Nanobody replacements against a GDSL-like lipase

The target is a GDSL-like Lipase/Acylhydrolase from Bacteroidota.

Target sequence: MKYYEVKIDTPSLILFERYLKECKANGINIVFVYTPEYIEGQLFVKNRKQIIDLYTNFSVKYKIPFYDYSKDTMSYQKKYFYNALHLNKTGAELFTTRLTQKLKSIYTTNH

Starting nanobody, numbered sequentially rather than by an antibody scheme: QVQLQESGGGLVQAGGSLRLSCAASGNTFRLYILGWYRQAPGKEREFVAAINTYGSTYYADSVKGRFTISRDNAKNTVYLQMNSLKPEDTAVYYCASNQFEYWGQGTQVTVSS

Modelled complex:
């Protein structure tokens, strides 16, 4: 099988949306992060756009930040991946550092 | 830090059009989900439109068919084309990145009858 399609089922979406509502009601901050995936490997998931659109819809509805790193410069550099989808140790450490710096910049006071 | 600058607001008669622009600083603009929000006097800030990294667009029901959001990643700019404007569209319009992370200072849109 050359391509993959992620299945999206209504019961799982209902449960996920209930989870988001519970987090918001309890003051739990949620952030959606799509991690880097090697750009040539991204072609294996046929409905990738549908998945990104789904999370965008929840992001808009529940005011949840969504960082899509799929087109980050790391995703174009094969040396950060051990297969078509997954970051190797070097890639994971670089990405984690960048994400941590981003999160600090969001939640740090201005002084 | 990302800074957002809105422009293009002003006074316009009902039925008219305006185009808002939001210029973003930073080298990672194409990673941002971008949106427009508005706040009329005495009301809460409300969602207007959003555009994701794939270019998919989302609109509040009150503006569907009249407003169009677009982005130009080469210019680090998002646009809101507002057509068939109504007095009810009068508000300060804010650009926001990643829904809530960064906000501009706002641009006033006033629609006279």
């Amino acid at each position: 099988m050359k391509y993959y399609e992620v299945k999206i089922d209504t019961p799982s979406l209902i449960l996920f949306e209930r989870y988001l509502k519970e987090c918001k009601a309890n003051g739990i901050n949620i952030v959606f992060v799509y991690t880097p995936e090697y750009i040539e490997g991204q072609l294996f998931v046929k409905n990738r756009k549908q998945i990104i659109d789904l999370y965008t819809n929840f992001s808009v509805k529940y005011k949840i930040p969504f960082y899509d790193y799929s087109k980050d410069t790391m995703s174009y550099q094969k040396k950060y991946f051990y297969n078509a989808l997954h970051l190797n140790k070097t890639g994971a450490e670089l990405f984690t550092t960048r994400l941590t710096q981003k999160l600090k910049s969001i939640y740090t006071t201005n002084h | 830090q990302v800074q957002l600058q809105e422009s293009g607001g002003g006074l316009v008669q009902a039925g008219g059009s305006l185009r808002l622009s939001c210029a973003a600083s930073g080298n990672t603009f194409r990673l941002y989900i971008l949106g427009w929000y508005r706040q009329a006097p005495g009301k809460e800030r409300e969602f207007v439109a959003a555009i994701n990294t794939y270019g998919s667009t989302y609109y509040a029901d009150s503006v569907k068919g009249r407003f169009t959001i677009s982005r130009d990643n080469a210019k680090n700019t998002v646009y809101l084309q507002m057509n068939s404007l109504k007095p009810e569209d009068t508000a300060v319009y804010y650009c926001a990145s990643n829904q809530f992370e960064y906000w501009g200072q706002g641009t006033q849109v006033t629609v006279s009858s």

Every structure and effect described here comes from computed models of the complex, not from measurement.

1. What does R30K+S56N+Y102M do to the nanobody? R30 hydrogen-bonds to the backbone of target K71, S56 hydrogen-bonds to target K49 and D53, and Y102 only grazes the target. Result: Predicted binding is weaker, and the starting design remains the parent sequence. No reliable pose emerges, so new contacts are unknown, though the polar bonds at 30 and 56 may depend on side-chain length.

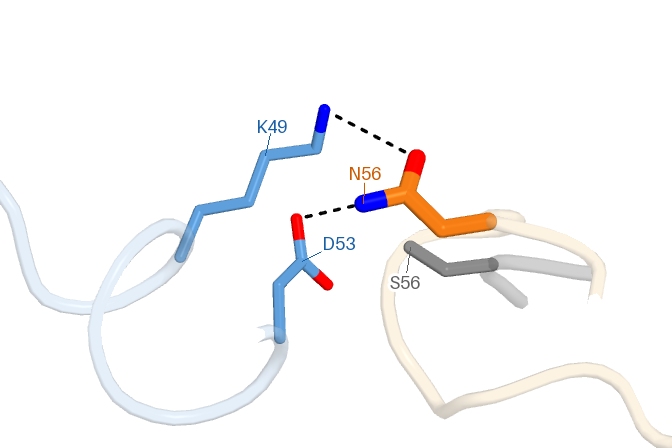
S56N beside target K49 and D53, with the old side chain gray, the new one orange and target residues blue. In every panel, a dashed line is a polar contact in that particular model; the discussion ignores those that don't recur across predictions.

2. How does Y54K+F100W+Y102F fare? Y54 rests on target K49 and I52, F100 rests on target K63 and P65, and Y102 makes little contact. Result: The set is predicted to impair binding greatly and is dropped. The model cannot place the binder with confidence. A lysine near target K49 could be repelled, or tryptophan could crowd its site.

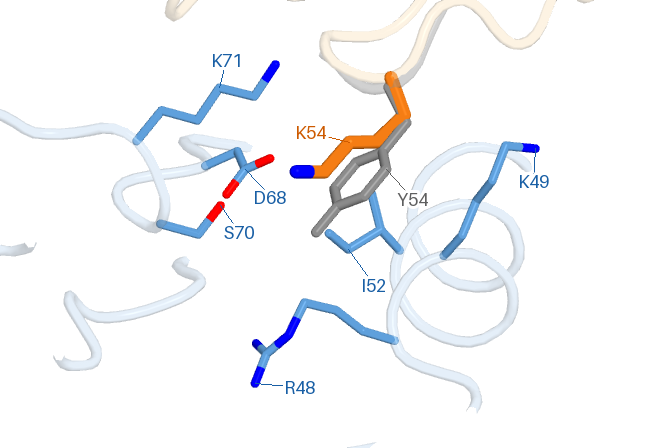
Y54K among target R48, K49 and I52.

3. What follows from L31Y+N98T+Q99G? In CDR1, L31 lies against target D72; in CDR3, N98 lies against target Y67 and Q99 brushes target S59, V60 and I64. Result: Predicted binding is stronger, and this becomes the parent sequence. Y31 packs against target Y69 and D72, hydrogen-bonds to D72 and pairs backbone to backbone with target D68. T98 hydrogen-bonds to target S59, while G99 makes almost no contact. Binder Y32 settles on target Y67 and K102, although binder E101 loses its salt bridge to K102. The new hydrogen bonds plausibly seat both loops better, but no single replacement can take the credit.

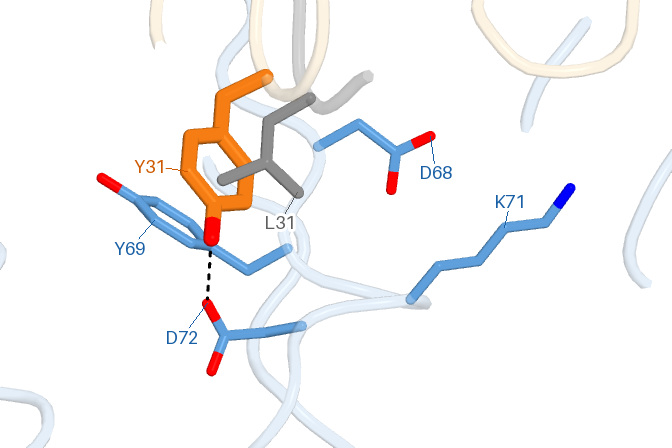
L31Y with target D68, Y69, K71 and D72.

4. What happens with Y31R alone? The tyrosine holds target D68 through its backbone, packs on target Y69 and hydrogen-bonds to target D72. Result: Predicted binding is essentially unchanged, so the parent sequence keeps Y31. Arginine preserves the D68 and Y69 contacts and forms a salt bridge with D72. Apparently either long side chain can both pack here and donate a hydrogen bond to the aspartate.

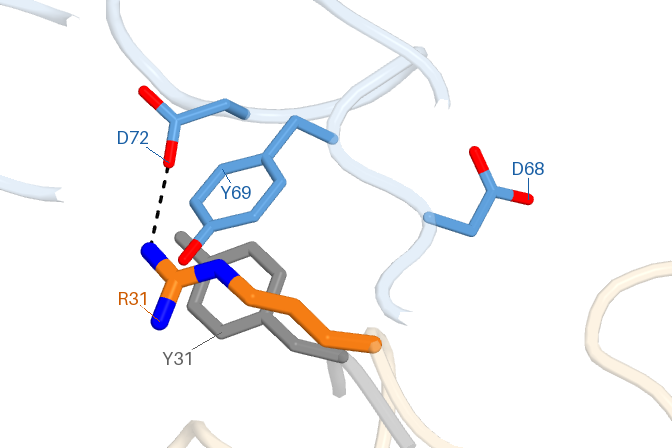
Y31R with target D68, Y69 and D72.

5. What about T28E, at a CDR1 position where threonine has no lasting contact with the target? Result: This replacement is predicted to improve binding and joins the parent sequence. E28 forms a salt bridge with target K102, and binder Y31 adds packing against target D68. The glutamate probably helps by offering reach and a complementary charge that threonine lacks.

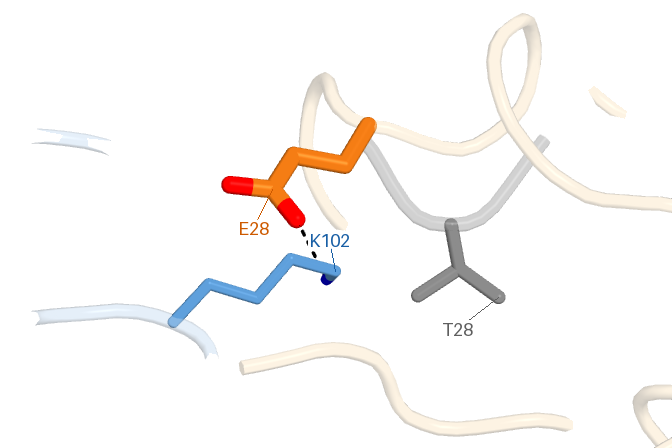
T28E near target K102, with the earlier binder overlaid on the new pose.

6. Where does Y31L+G99E+E101D lead? Y31 engages target D68, Y69 and D72, and G99 skims target K63 to P65. E101 packs against target P65, Y67 and I106 and hydrogen-bonds to Y67. Result: Predicted binding is much weaker, and the parent sequence stands. L31 touches target K71 and D72 but makes neither of the tyrosine's hydrogen bonds. E99 lies on target Y67, and the shorter D101 leaves P65 and Y67, pairing with target K102 while binder E28 loses that partner. The rearranged loops seem to surrender more than they gain.

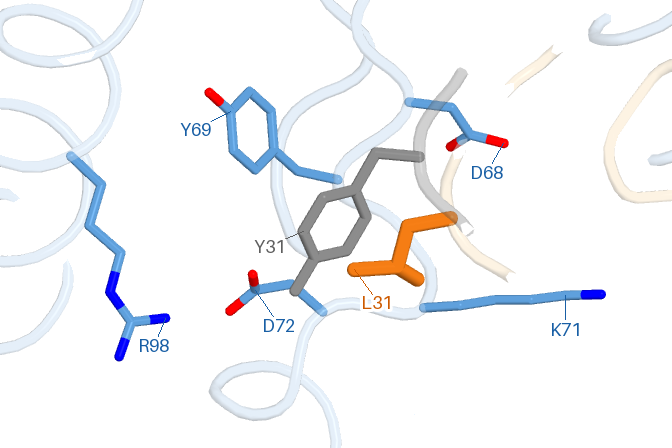
Y31L with target D68, Y69, K71 and D72.

7. What is the effect of E28W+Y31L+Y58S+G99I? E28 pairs with target K102, Y31 bonds to target D68 and D72, and G99 sits near target I64. Y58, in CDR2, hydrogen-bonds to target D53 and covers target T56 and N57. Result: A large loss of binding is predicted, and none is kept. There is no dependable pose to inspect, but removing a charge partner and two packing rings together could account for it.

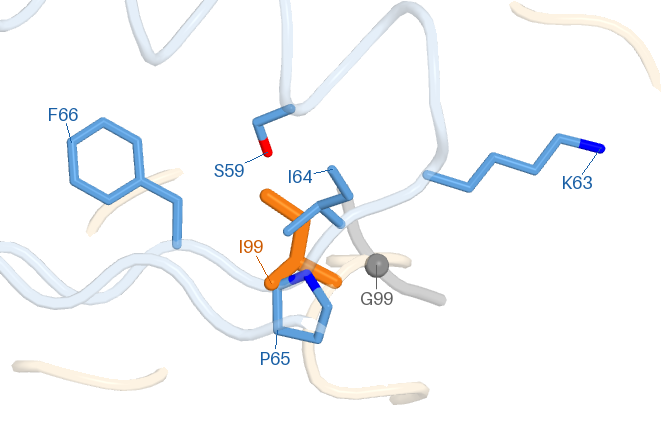
G99I near target K63, I64 and P65, with the variant overlaid on the parent's pose.

8. How does the interface respond to Y31L+T98F+G99S? Y31 bonds to target D68 and D72, T98 hydrogen-bonds to target S59, and G99 has only glancing contacts. Result: The trio is predicted to impair binding and is set aside. L31 retains the D68 backbone bond but loses the hydrogen bond to D72. F98 trades S59 for packing on target V60 and a backbone bond with target F66. S99 lies against target Y67, while binder E101 stops packing on target P65 and Y67. Even a small side chain at 99 may shift CDR3, though this trial does not isolate it.

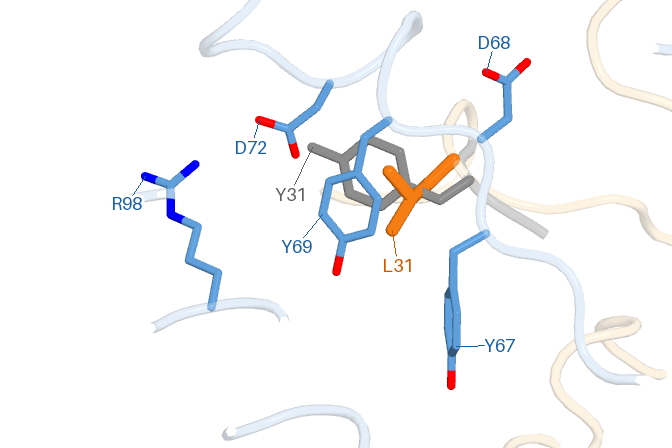
Y31L with target D68, Y69 and D72.

9. What comes of E28Q+S56G+Y58A+Y102V? E28 pairs with target K102, S56 bonds to target K49 and D53, Y58 spans target D53, T56 and N57, and Y102 lightly touches the target. Result: Predicted binding is far weaker, leaving the parent sequence in place. The model settles on no clear pose. Glutamine cannot form a salt bridge, and glycine and alanine strip CDR2 of a hydroxyl and a ring, all plausible costs.

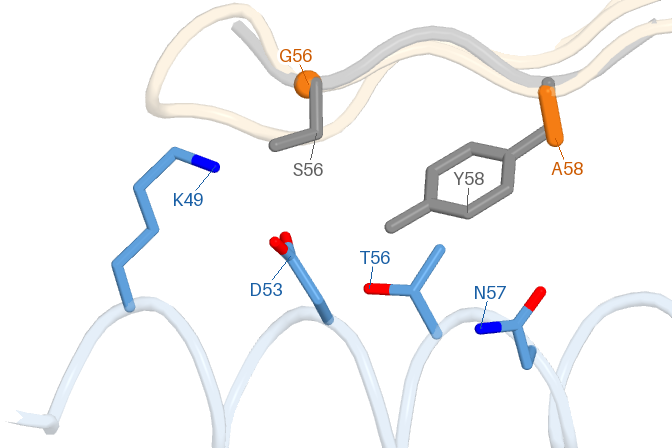
Y58A and S56G near target K49, D53, T56 and N57, with the variant overlaid on the parent's pose.

10. And E28G+I33L+Y58D? E28 supplies the salt bridge to target K102, I33 packs against target F66, and Y58 contacts target D53, T56 and N57. Result: These replacements are predicted to impair binding severely and are discarded. The pose is uncertain, but glycine removes the charge at 28, and aspartate at 58 would likely face repulsion from target D53.

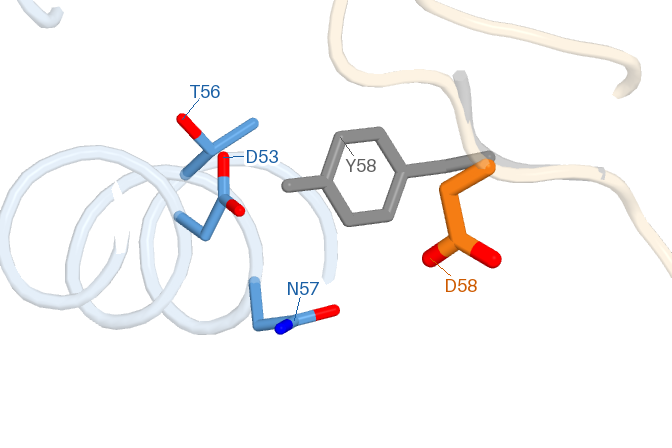
Y58D near target D53, T56 and N57, with the variant overlaid on the parent's pose.

11. What changes with I33Y+S56N+G99S? I33 touches target F66, S56 bonds to target K49 and D53, and G99 hardly meets the target. Result: Predicted binding is much weaker, so the parent sequence is retained. Y33 packs against target I52, F66 and D68 and hydrogen-bonds to D68, while S99 meets target Y67. However, N56 merely rests on K49, and binder N52 loses its hydrogen bonds to target D53 and T56. The added contacts appear not to repay the damage to CDR2's polar network.

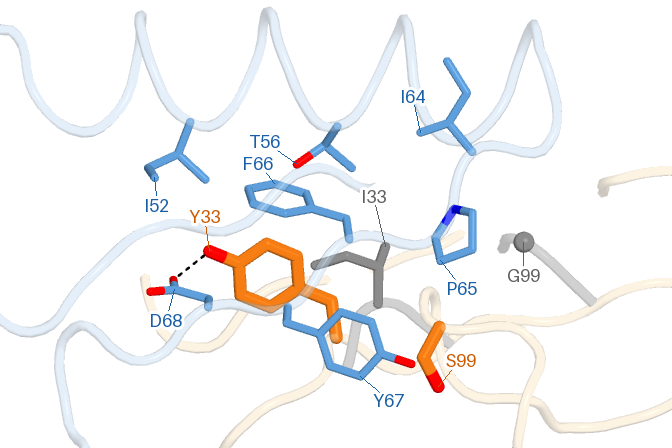
I33Y and G99S with target I52, F66, Y67 and D68.

12. What does A50L+Y54D+T98A bring? A50 just reaches target V60, Y54 lies on target R48, K49 and I52, and T98 bonds to target S59. Result: Binding is predicted to be far weaker, and the set is not adopted. With no trustworthy pose, the cause is open: alanine cannot make the side-chain hydrogen bond of threonine, and leucine may be too bulky beside V60.

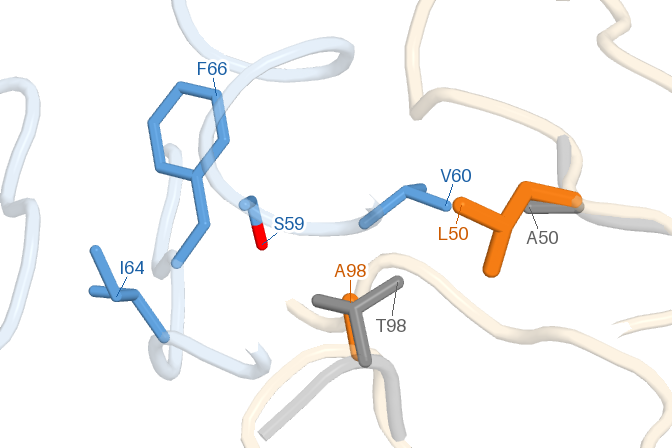
T98A and A50L near target S59 and V60, with the variant overlaid on the parent's pose.

13. How about Y58Q+G99K+E101L? Y58 covers target T56 and N57, G99 lies near target K63, and E101 packs on and hydrogen-bonds to target Y67. Result: The combination is predicted to impair binding sharply, and the parent sequence stays. Its placement is unresolved. Losing the ring at 58 and the hydrogen-bond acceptor at 101 may matter, as may adding positive charge near target lysines.

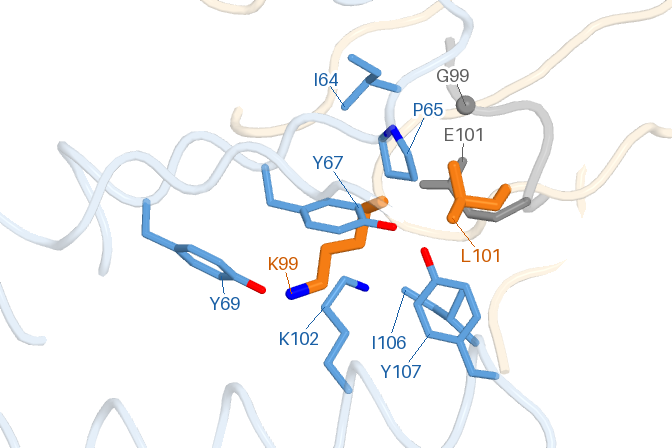
E101L and G99K near target P65, Y67, K102 and I106, with the variant overlaid on the parent's pose.

14. What would Y54W+Y58V+T98L+G99V do? Y54 contacts target R48, K49 and I52, Y58 and T98 bond to target D53 and S59 respectively, and G99 grazes target I64. Result: Predicted binding is much weaker, and all four are left behind. No convincing pose is found. Greasier side chains perhaps suit this largely polar surface poorly.

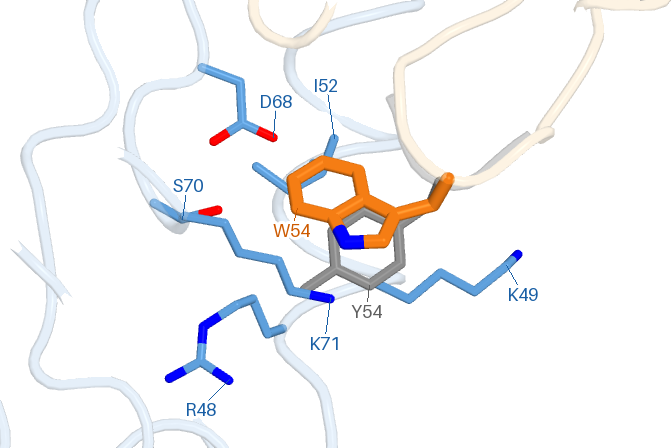
Y54W near target R48, K49 and I52, with the variant overlaid on the parent's pose.

15. How does Y31L+T98A+G99F compare? Y31 hydrogen-bonds to target D72, T98 does so to target S59, and G99 skirts target K63 to P65. Result: Predicted binding is again far weaker than for the parent sequence, which is kept. The pose is unreliable, but two hydrogen-bonding hydroxyls are gone, and a ring at 99 might not fit.

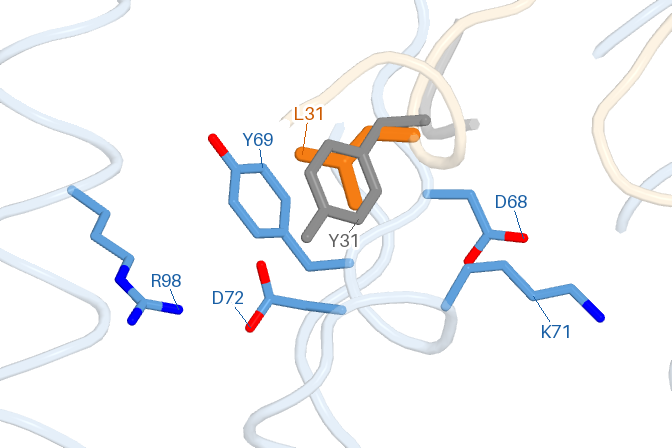
Y31L with target D68, Y69 and D72.

16. What results from A50D+T53H+S56Y+Y102R? T53 hydrogen-bonds to target D68 and S56 to target K49 and D53, while A50 brushes target V60 and Y102 brushes target K102 and its neighbours. Result: The set is predicted to impair binding heavily and is not carried forward. No firm pose explains why, although bulky rings could disrupt the close bonds made by two small hydroxyl side chains.

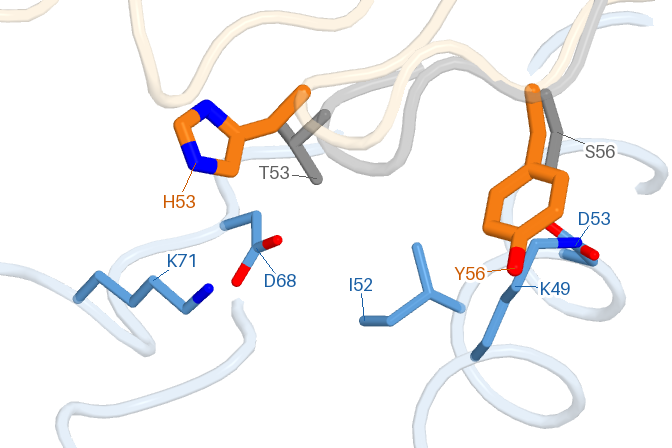
S56Y and T53H near target K49, D53 and D68, with the variant overlaid on the parent's pose.

17. What does N27P+I33S+Y54G+Y58F do? N27 has no stable contact, I33 packs on target F66, and Y54 lies on target R48, K49 and I52. Y58 bonds to target D53 and covers target T56 and N57. Result: Predicted binding is stronger, and all four enter the parent sequence. F58 packs against D53, T56 and N57, suggesting that the ring matters more than its hydroxyl. P27 and G54 make no steady contact, S33 makes very little, and binder T98 gains packing on target V60. These contacts do not readily explain the gain; proline might stiffen CDR1, or the smaller side chains might ease crowding.

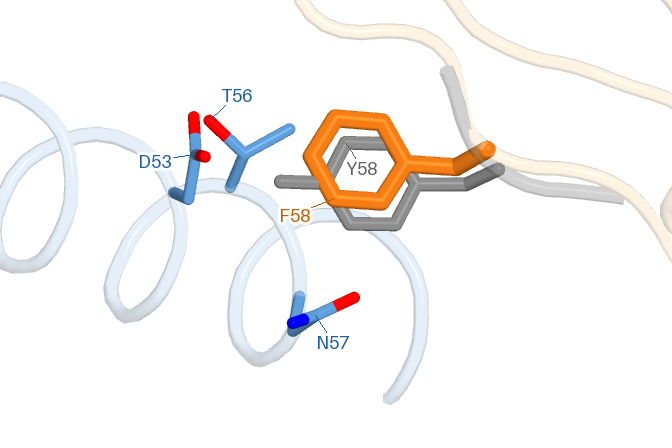
Y58F with target D53, T56 and N57.

The best design is that of trial 17, which carries N27P+T28E+L31Y+I33S+Y54G+Y58F+N98T+Q99G. Its predicted binding is much stronger than that of the start, and its modelled interface is moderately confident.

Final sequence: QVQLQESGGGLVQAGGSLRLSCAASGPEFRYYSLGWYRQAPGKEREFVAAINTGGSTFYADSVKGRFTISRDNAKNTVYLQMNSLKPEDTAVYYCASTGFEYWGQGTQVTVSS

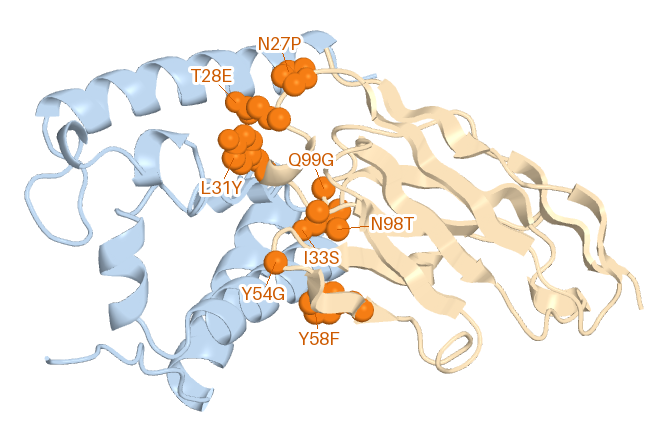
The whole final complex, with the target pale blue, the binder pale orange and side chains that differ from the start as orange spheres.

What does this target want from a binder? In CDR1, the predictions favor glutamate at 28, the only replacement shown to help on its own; in the final model it forms salt bridges with target R98 and K102. They favor tyrosine or arginine at 31, reaching target D72 while the backbone pairs with target D68, and binder Y32 adds packing on target Y67.

In CDR2, they favor small polar residues, N52, T53 and S56, bonding to target K49, D53, T56 and D68, with an aromatic ring at 58 over target T56 and N57. Framework F47 covers target V60. In CDR3, they favor T98 for target S59, glycine at 99, F100 against target K63 and E101 against target P65, Y67 and I106. Large side chains at 33 and 54 appear dispensable.

The predictions argue against removing the charge at 28, returning to leucine at 31, replacing S56, losing the ring at 58 or adding a side chain at 99. Each of these was tried only alongside other replacements, so the warnings remain inferences.